Student: The target is a DUF3997 domain-containing protein from Alphaproteobacteria: MFRLIVSLGAVALASCGSGFVHEEKLSGPYRLVAVDVMQDMLLCRSLEGGDCAGDGLGGDTVFAAGANDRFITLAIHPRTWPQPSGSSRTDFYYLIRSPDEAADGGRGATLKGPFDERTFANEKRRLRLPEFTRVFEELK

The starting design is an 87-residue minibinder: SAARRRRIEIKAVMQELAAEAVRAGRITEEQYESLKKFFPGSPEELERVREERRRRENGEGAERREELKEILRRRYARNPGILEVLQ

Modelled complex:
């Protein structure tokens, strides 16, 4: 039995598509998008008109993400108005993906969090959450 | 692009709602100025999209405003300060 081993490095696709500072596919209907500045990085699910829905995470900075067929994981720096914040605090989330994203466009997904690092590590082990395979070092 | 224009529209509505909140006494002028920094945008682009919405006929401008407001409620559902402005 012959095994062909192919090493594939992760390829980060920097995109300046139609007026975005950054856009890249993450998994299925989900993209990582920054509209005006990289600090606007947000998980974008395609909705009517191609808008992004972070299911309440607007204003936060997504700096790491991972995905598998059941879950999306996120690490964010929260930015909560009216408190001015340059906080380096990290909040963790996971998204339970809709079983049939083609039928509902992902509207059935459920966001869980925020978690601190310790609690998120427990959830990651319990649910076999995906590793953060995309990390924006400049945003950490 | 159409996606970029929609996002500018959302910022314009957010600033309108913040101005209304100031007049209603729900937030201070200082909080209003802080909110404008939280939703940064070119004054020229913001005014352009506001004027475009005002020119819409048959209540379509008001319907569009409510649509954009609902997008804001979903997007900022975990931000109590923003939700208070959106009331």
């Amino acid at each position: 039995m012959f095994r062909l081993i192919v090493s594939l490095g992760a390829v980060a696709l920097a995109s300046c598509g139609s007026g975005f500072v950054h856009e890249e596919k993450l998994s299925g209907p989900y993209r990582l998008v920054a509209v005006d500045v990289m600090q606007d990085m947000l998980l974008c699910r395609s909705l009517e008109g191609g808008d992004c829905a972070g299911d309440g995470l607007g204003g936060d900075t997504v700096f790491a993400a991972g995905a598998n067929d059941r879950f999306i994981t996120l690490a964010i720096h929260p930015r909560t108005w009216p408190q001015p914040s340059g906080s380096s605090r990290t909040d963790f989330y996971y998204l339970i993906r809709s079983p049939d994203e083609a039928a509902d466009g992902g509207r059935g997904a459920t966001l869980k969090g925020p978690f601190d690092e310790r609690t998120f590590a427990n959830e990651k082990r319990r649910l076999r959450l995906p590793e953060f395979t995309r990390v924006f070092e400049e945003l950490k | 692009s159409a996606a970029r224009r929609r996002r500018i529209e959302i910022k314009a509505v957010m600033q309108e709602l913040a101005a209304e909140a100031v007049r209603a006494g729900r937030i201070t002028e200082e909080q209003y100025e802080s909110l404008k920094k939280f939703f940064p945008g070119s004054p020229e682009e913001l005014e352009r999209v506001r004027e475009e919405r005002r020119r819409r006929e048959n209540g379509e401008g008001a319907e569009r405003r409510e649509e954009l407001k609902e997008i804001l409620r979903r997007r900022y559902a975990r931000n109590p300060g923003i939700l208070e402005v959106l009331q």

Where do they meet?

Tutor: The binder's first helix lies against target Phe20, Val35, Asp36 and Asp51. Its second and fifth helices gather around target Trp81, and its fourth meets the target loop from Gly56 to Gly58. All structures and binding effects here come from computation, not measurement. Each mutant is compared with the template, the best design so far.

Student: Is the binder's Arg75 to Ala mutant tighter or looser than the template?

Tutor: Much looser, by prediction. Arg75 forms a salt bridge with target Asp51 and hydrogen-bonds to the backbone of target Cys52, while its own backbone pairs with the glycine-rich loop. Alanine lacks the charge and reach, and no reliable pose emerges.

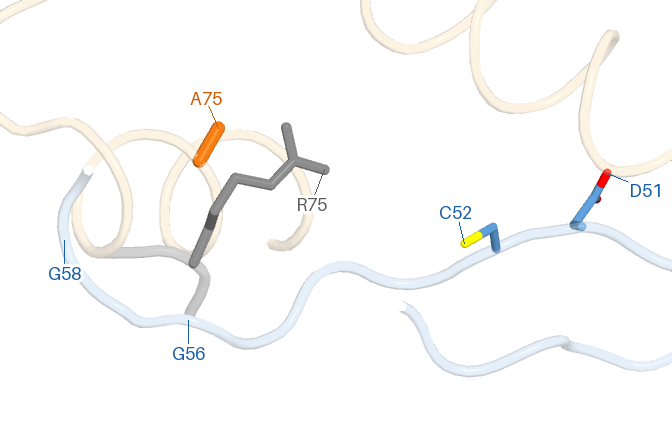
Binder Arg75 to Ala near target Asp51 and Cys52, with the old side chain gray, the new one orange and target residues blue. These views use one predicted model apiece and draw its polar contacts as dashes; the text goes by what most predictions agree on, which may be fewer bonds.

Student: True or false: Arg75 to Leu binds about as well as the template.

Tutor: False; predicted binding is far worse, again without a dependable pose. Leucine offers more bulk than alanine, so the missing ingredient is probably arginine's long, charged side chain.

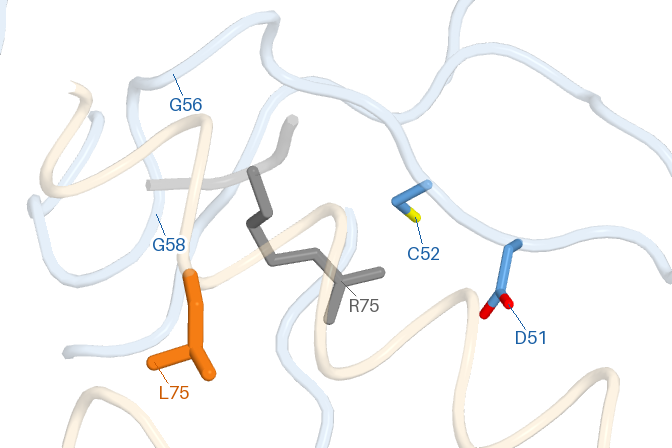
Arg75 to Leu, overlaid on the earlier pose, near target Asp51 and Cys52.

Student: Does Lys37 to Ala make the binder less effective?

Tutor: No, it is predicted to be more effective, and becomes the template. Neither residue, in helix 2, steadily touches the target. Binder Arg4 gains hydrogen bonds to the backbone of target Gly19 and Val35, while binder Arg78 loses one to target Gly113, so any benefit seems indirect.

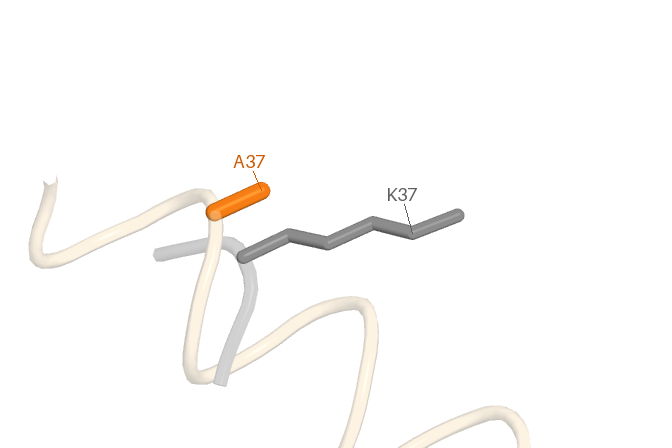
Lys37 to Ala, with no target residue close enough to draw.

Student: What happens to binding with Gly41 to Arg?

Tutor: It likely drops sharply. This loop glycine only grazes target Asp36. Arginine might seem a match for that acid, but the complex becomes uncertain; perhaps the loop needs glycine's smallness or flexibility.

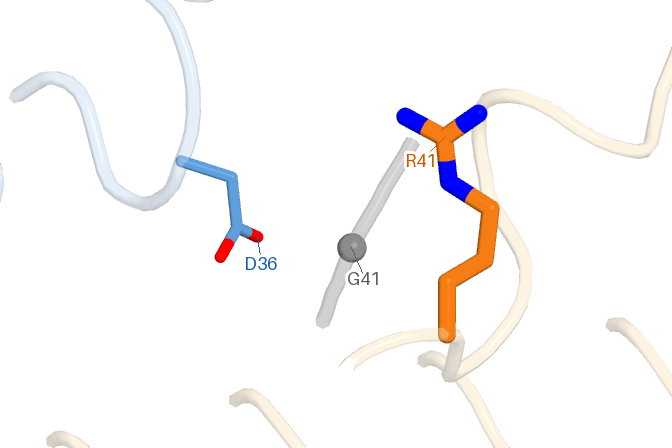
Gly41 to Arg, overlaid on the earlier pose, near target Asp36.

Student: Does Arg53 to Met give the target a stronger partner?

Tutor: No, a much weaker one in the predictions. Neither side chain, in helix 3, holds on to the target. Binder Ser1 and Arg4 lose contacts with target Ser18 and Gly19 while others form elsewhere, which hardly explains so large a drop.

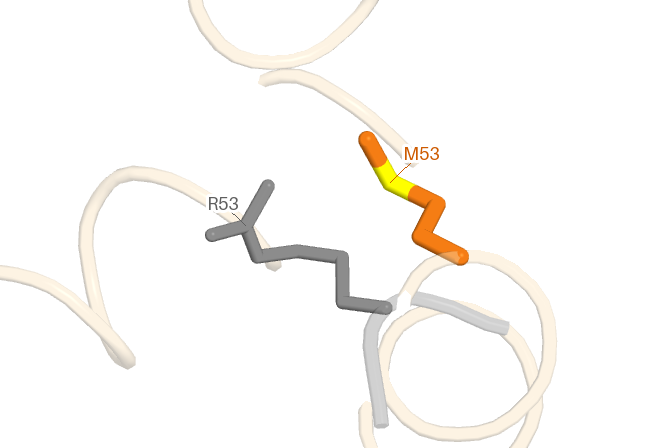
Arg53 to Met, with no target residue close enough to draw.

Student: Is Ile8 to Leu with Arg50 to Glu tighter or looser?

Tutor: Looser, as modelled. Neither position, in helices 1 and 3, makes lasting target contact before or after. The same Ser1 and Arg4 contacts disappear, but neither edit can be singled out.

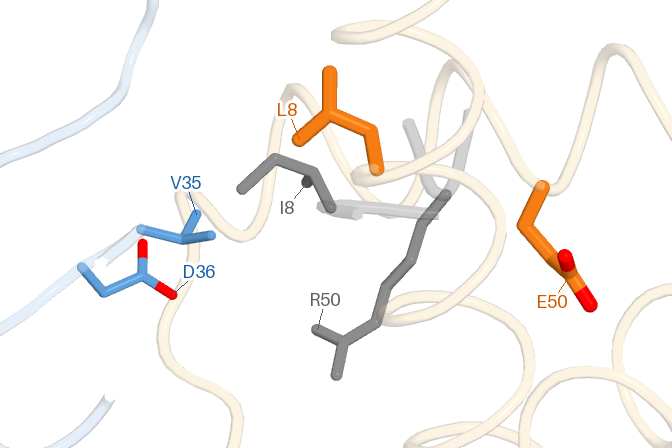
Ile8 to Leu and Arg50 to Glu, with target Val35 and Asp36.

Student: True or false: Ala77 to Pro leaves binding about the same.

Tutor: False; it is predicted to bind far worse, with no trustworthy pose. Ala77 brushes target Gly56 just after helix 4. Proline restricts the backbone and lacks an amide hydrogen, which may disturb the neighbouring backbone pairing.

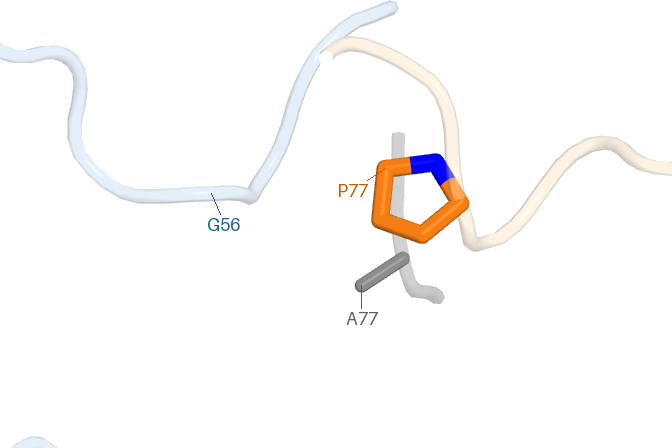
Ala77 to Pro near target Gly56.

Student: Does binder Gly81 to Ser make it less effective?

Tutor: Yes, less effective by prediction. This helix 5 glycine lightly touches target Trp81 and Pro82. Serine packs against the tryptophan, but the pose shifts and the amino-terminal contacts with target Ser18 and Gly19 go. There may be little room for a side chain.

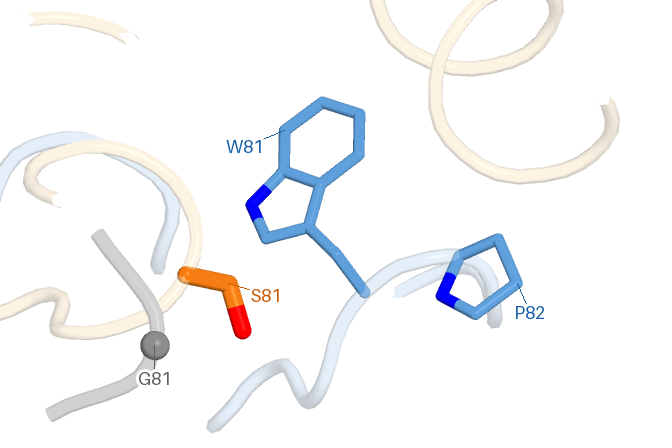
Binder Gly81 to Ser beside target Trp81 and Pro82.

Student: What happens with Phe38 to Tyr plus Asn79 to Gln?

Tutor: Binding likely goes down. Tyrosine, in helix 2, keeps phenylalanine's packing on target Arg79 and Trp81 but loses target Gly59. Glutamine trades the loop asparagine's packing on target Thr80 for hydrogen bonds to the backbone of target Gly58, Arg79 and Trp81. Despite those new bonds the pair falls short, and the edits' effects cannot be separated.

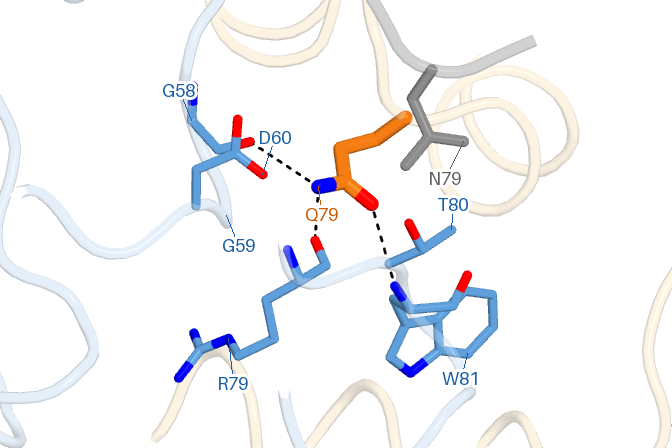
Binder Asn79 to Gln near target Gly58, Arg79, Thr80 and Trp81.

Student: Does Leu35 to Val make a stronger partner?

Tutor: No, a weaker one is predicted. Both pack on target Trp81, but the pose shifts with valine. Being shorter and less suited to helices, it may support that packing less well.

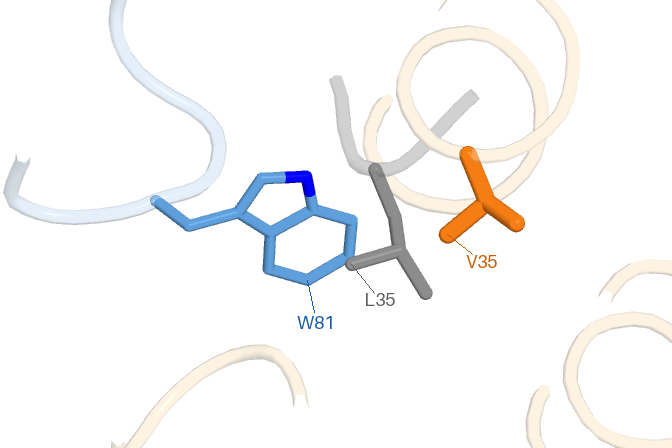
Binder Leu35 to Val against target Trp81.

Student: Is Arg7 to Phe with Ser34 to Glu tighter or looser?

Tutor: Much tighter in the predictions, and this becomes the template. Arg7 rests on target Phe20, whereas phenylalanine also reaches target Val35 and Cys52, a nonpolar patch that should suit an aromatic ring. Glu34 gives up serine's hydrogen bond to target Trp81 and merely skims it and target Pro82. Phe7 is the plausible driver, but no mutant isolates it.

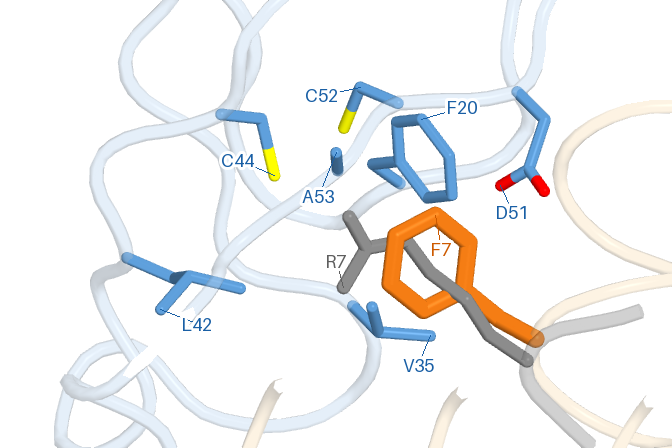
Arg7 to Phe among target Phe20, Val35, Leu42 and Cys52.

Student: True or false: Ile10 to Glu binds about as well as the template.

Tutor: False; it is predicted to bind better and is carried forward. Neither residue, in helix 1, steadily contacts the target. Binder Gln31 even stops packing on target Trp81, and binder Arg75 loses its bond to target Cys52, so the contacts don't explain the gain.

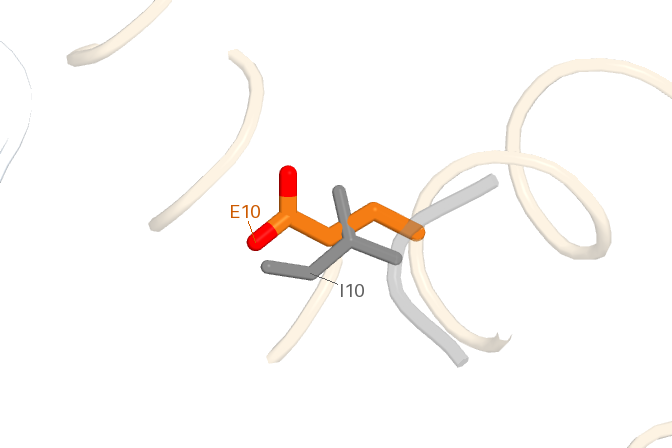
Ile10 to Glu, with no target residue close enough to draw.

Student: Does Arg4 to Lys with Arg75 to Leu make the binder less effective?

Tutor: Yes, far less by prediction, and no convincing pose remains. Arg4 bonds to the backbone of target Gly19 and Val35, packs on target Phe20 and forms a salt bridge with target Asp36. Lysine keeps the charge but lacks that forked hydrogen-bonding group. Arg75 now shows only backbone pairing with target Gly58, yet leucine there was damaging alone earlier, so lysine's share is unknown.

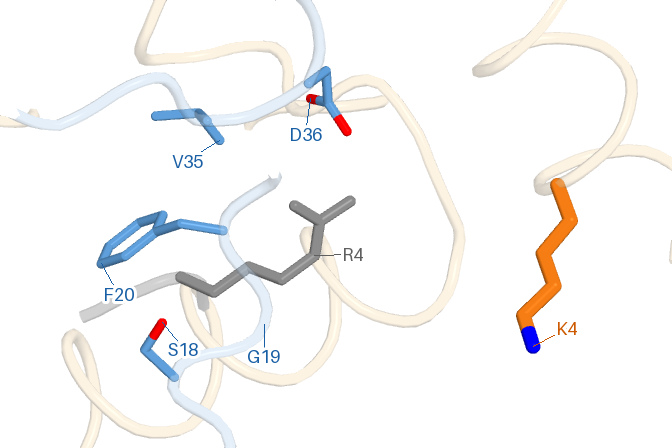
Arg4 to Lys, overlaid on the earlier pose, near target Gly19, Phe20, Val35 and Asp36.

Student: What happens with binder Gly81 to Arg?

Tutor: Binding likely falls steeply. Arginine packs on target Trp81 and bonds to its backbone, but binder Asn79 leaves target Thr80. As with serine, added contact brings no benefit, suggesting this spot is best left open.

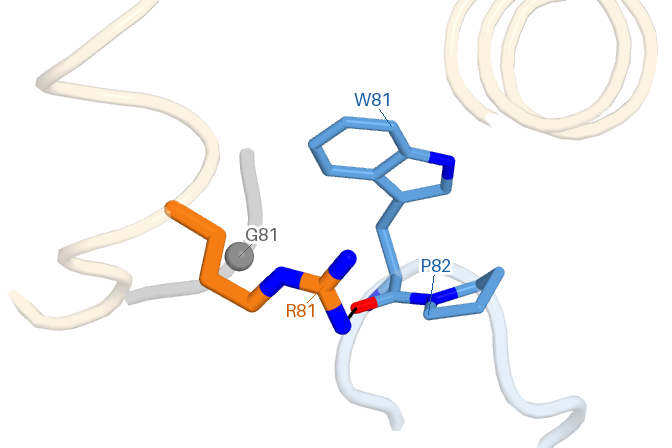
Binder Gly81 to Arg beside target Trp81 and Pro82.

Student: Does Arg5 to Glu with Gln31 to Glu make a stronger partner?

Tutor: No, an equivalent one by prediction, so the template stays. Position 5 has no stable target contact either way. Position 31, in helix 2, bonds to target Trp81 through its own backbone, which glutamate preserves.

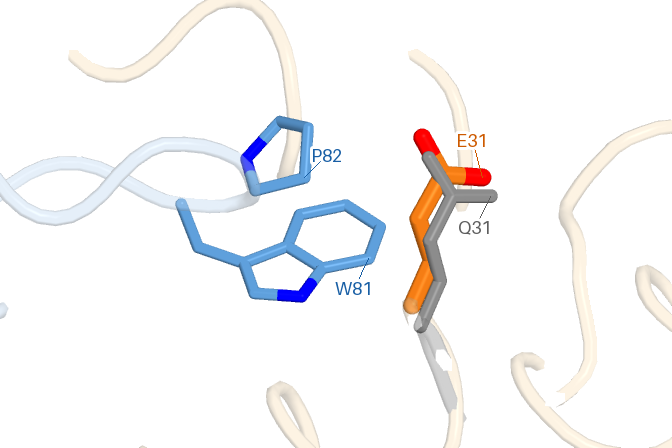
Gln31 to Glu near target Trp81 and Pro82.

Student: Is Gln31 to Phe tighter or looser?

Tutor: Far looser, as computed. The ring packs on target Trp81, but the backbone hydrogen bond disappears, and binder Arg4 loses its bonds to target Val35 and Asp36. A bulky nonpolar group here may unseat the binder.

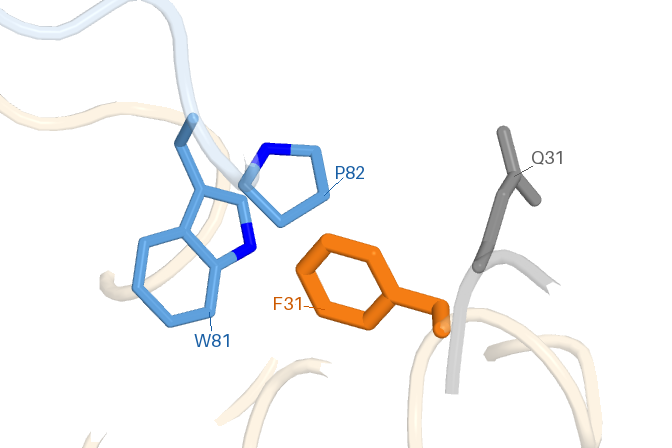
Gln31 to Phe near target Trp81 and Pro82.

Student: True or false: Gln31 to Leu with Phe38 to Val binds about equally.

Tutor: False; predicted binding is far worse. Leucine swaps the backbone bond for packing on target Trp81 and Pro82. Phe38 spans target Gly59, Arg79, Thr80 and Trp81, while valine retains only the tryptophan. Either edit could be responsible.

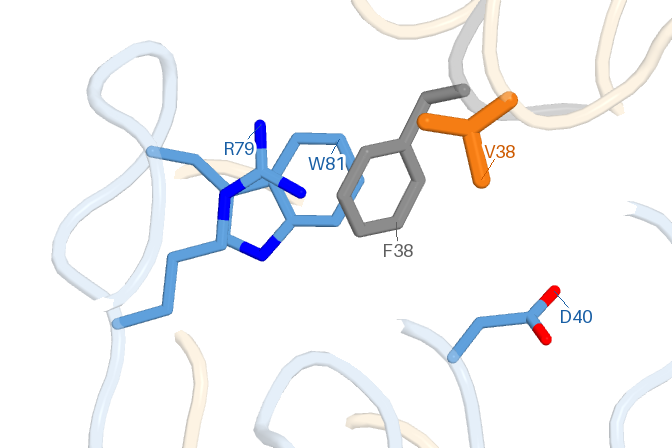
Phe38 to Val near target Asp40, Arg79 and Trp81, with the old binder overlaid on the new pose.

Student: Does Phe38 to Val alone make the binder less effective?

Tutor: Yes, much less in the predictions. Valine loses all of that packing and just grazes target Asp36 and Asp40. This edit suffices for a large drop, probably because it cannot fill the ring's space.

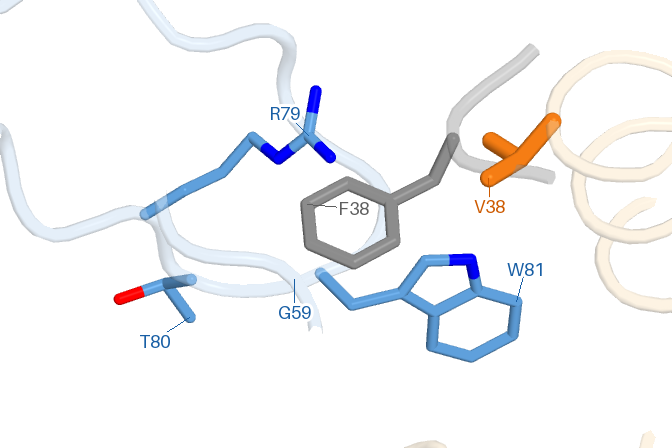
Phe38 to Val near target Gly59, Arg79, Thr80 and Trp81.

Student: What happens with Phe38 to His?

Tutor: Binding likely goes far down. Histidine's smaller, more polar ring packs only on target Trp81. Together with valine and the tyrosine-containing mutant, this suggests the site prefers phenylalanine's size and nonpolar surface.

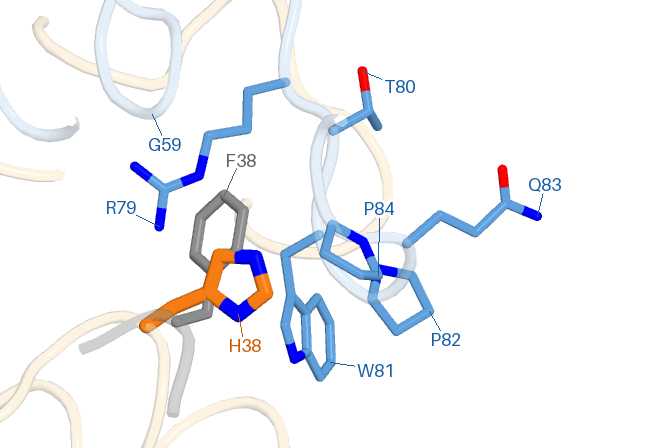
Phe38 to His near target Gly59, Arg79, Thr80 and Trp81.

Student: Which design comes out best overall?

Tutor: The one carrying Arg7 to Phe, Ile10 to Glu, Ser34 to Glu and Lys37 to Ala. It is predicted to bind far better than the start, with a confidently modelled interface: SAARRRFIEEKAVMQELAAEAVRAGRITEEQYEELKAFFPGSPEELERVREERRRRENGEGAERREELKEILRRRYARNPGILEVLQ

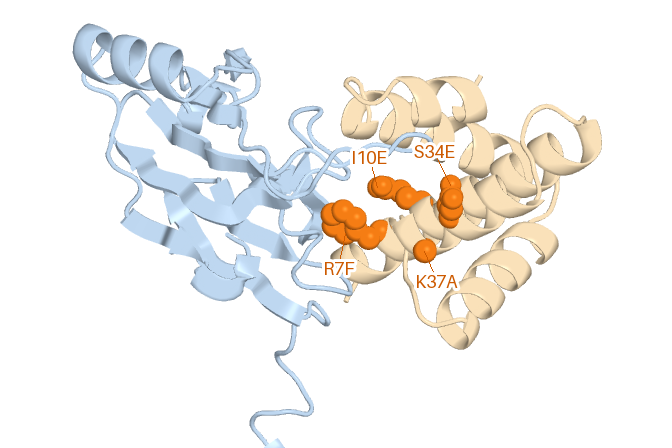
The final complex, with the target pale blue, the binder pale orange and side chains that differ from the start as orange spheres.

Student: So what does this target want from a binder?

Tutor: The predictions favor nonpolar packing at two patches. Binder Phe7, introduced alongside Glu34, covers target Phe20, Val35, Leu42 and Cys52. Binder Phe38, Leu35, Ile82 and Val85 surround target Trp81, with glycine preferred at binder position 81 and glutamine or glutamate at 31.

Around these, the favored design has binder Arg4 and Lys11 pairing with target Asp36, and binder Arg6 with target Asp51. It keeps binder Arg75 at the glycine-rich loop, although that residue's starting salt bridge does not persist.

The predictions disfavor shrinking binder Phe38 or Leu35, putting nonpolar residues at 31 or 75, arginine at 41 or proline at 77. Positions without target contact matter too: binder Ala37 and Glu10 help while Met53 hurts, so counting contacts is a poor guide on its own.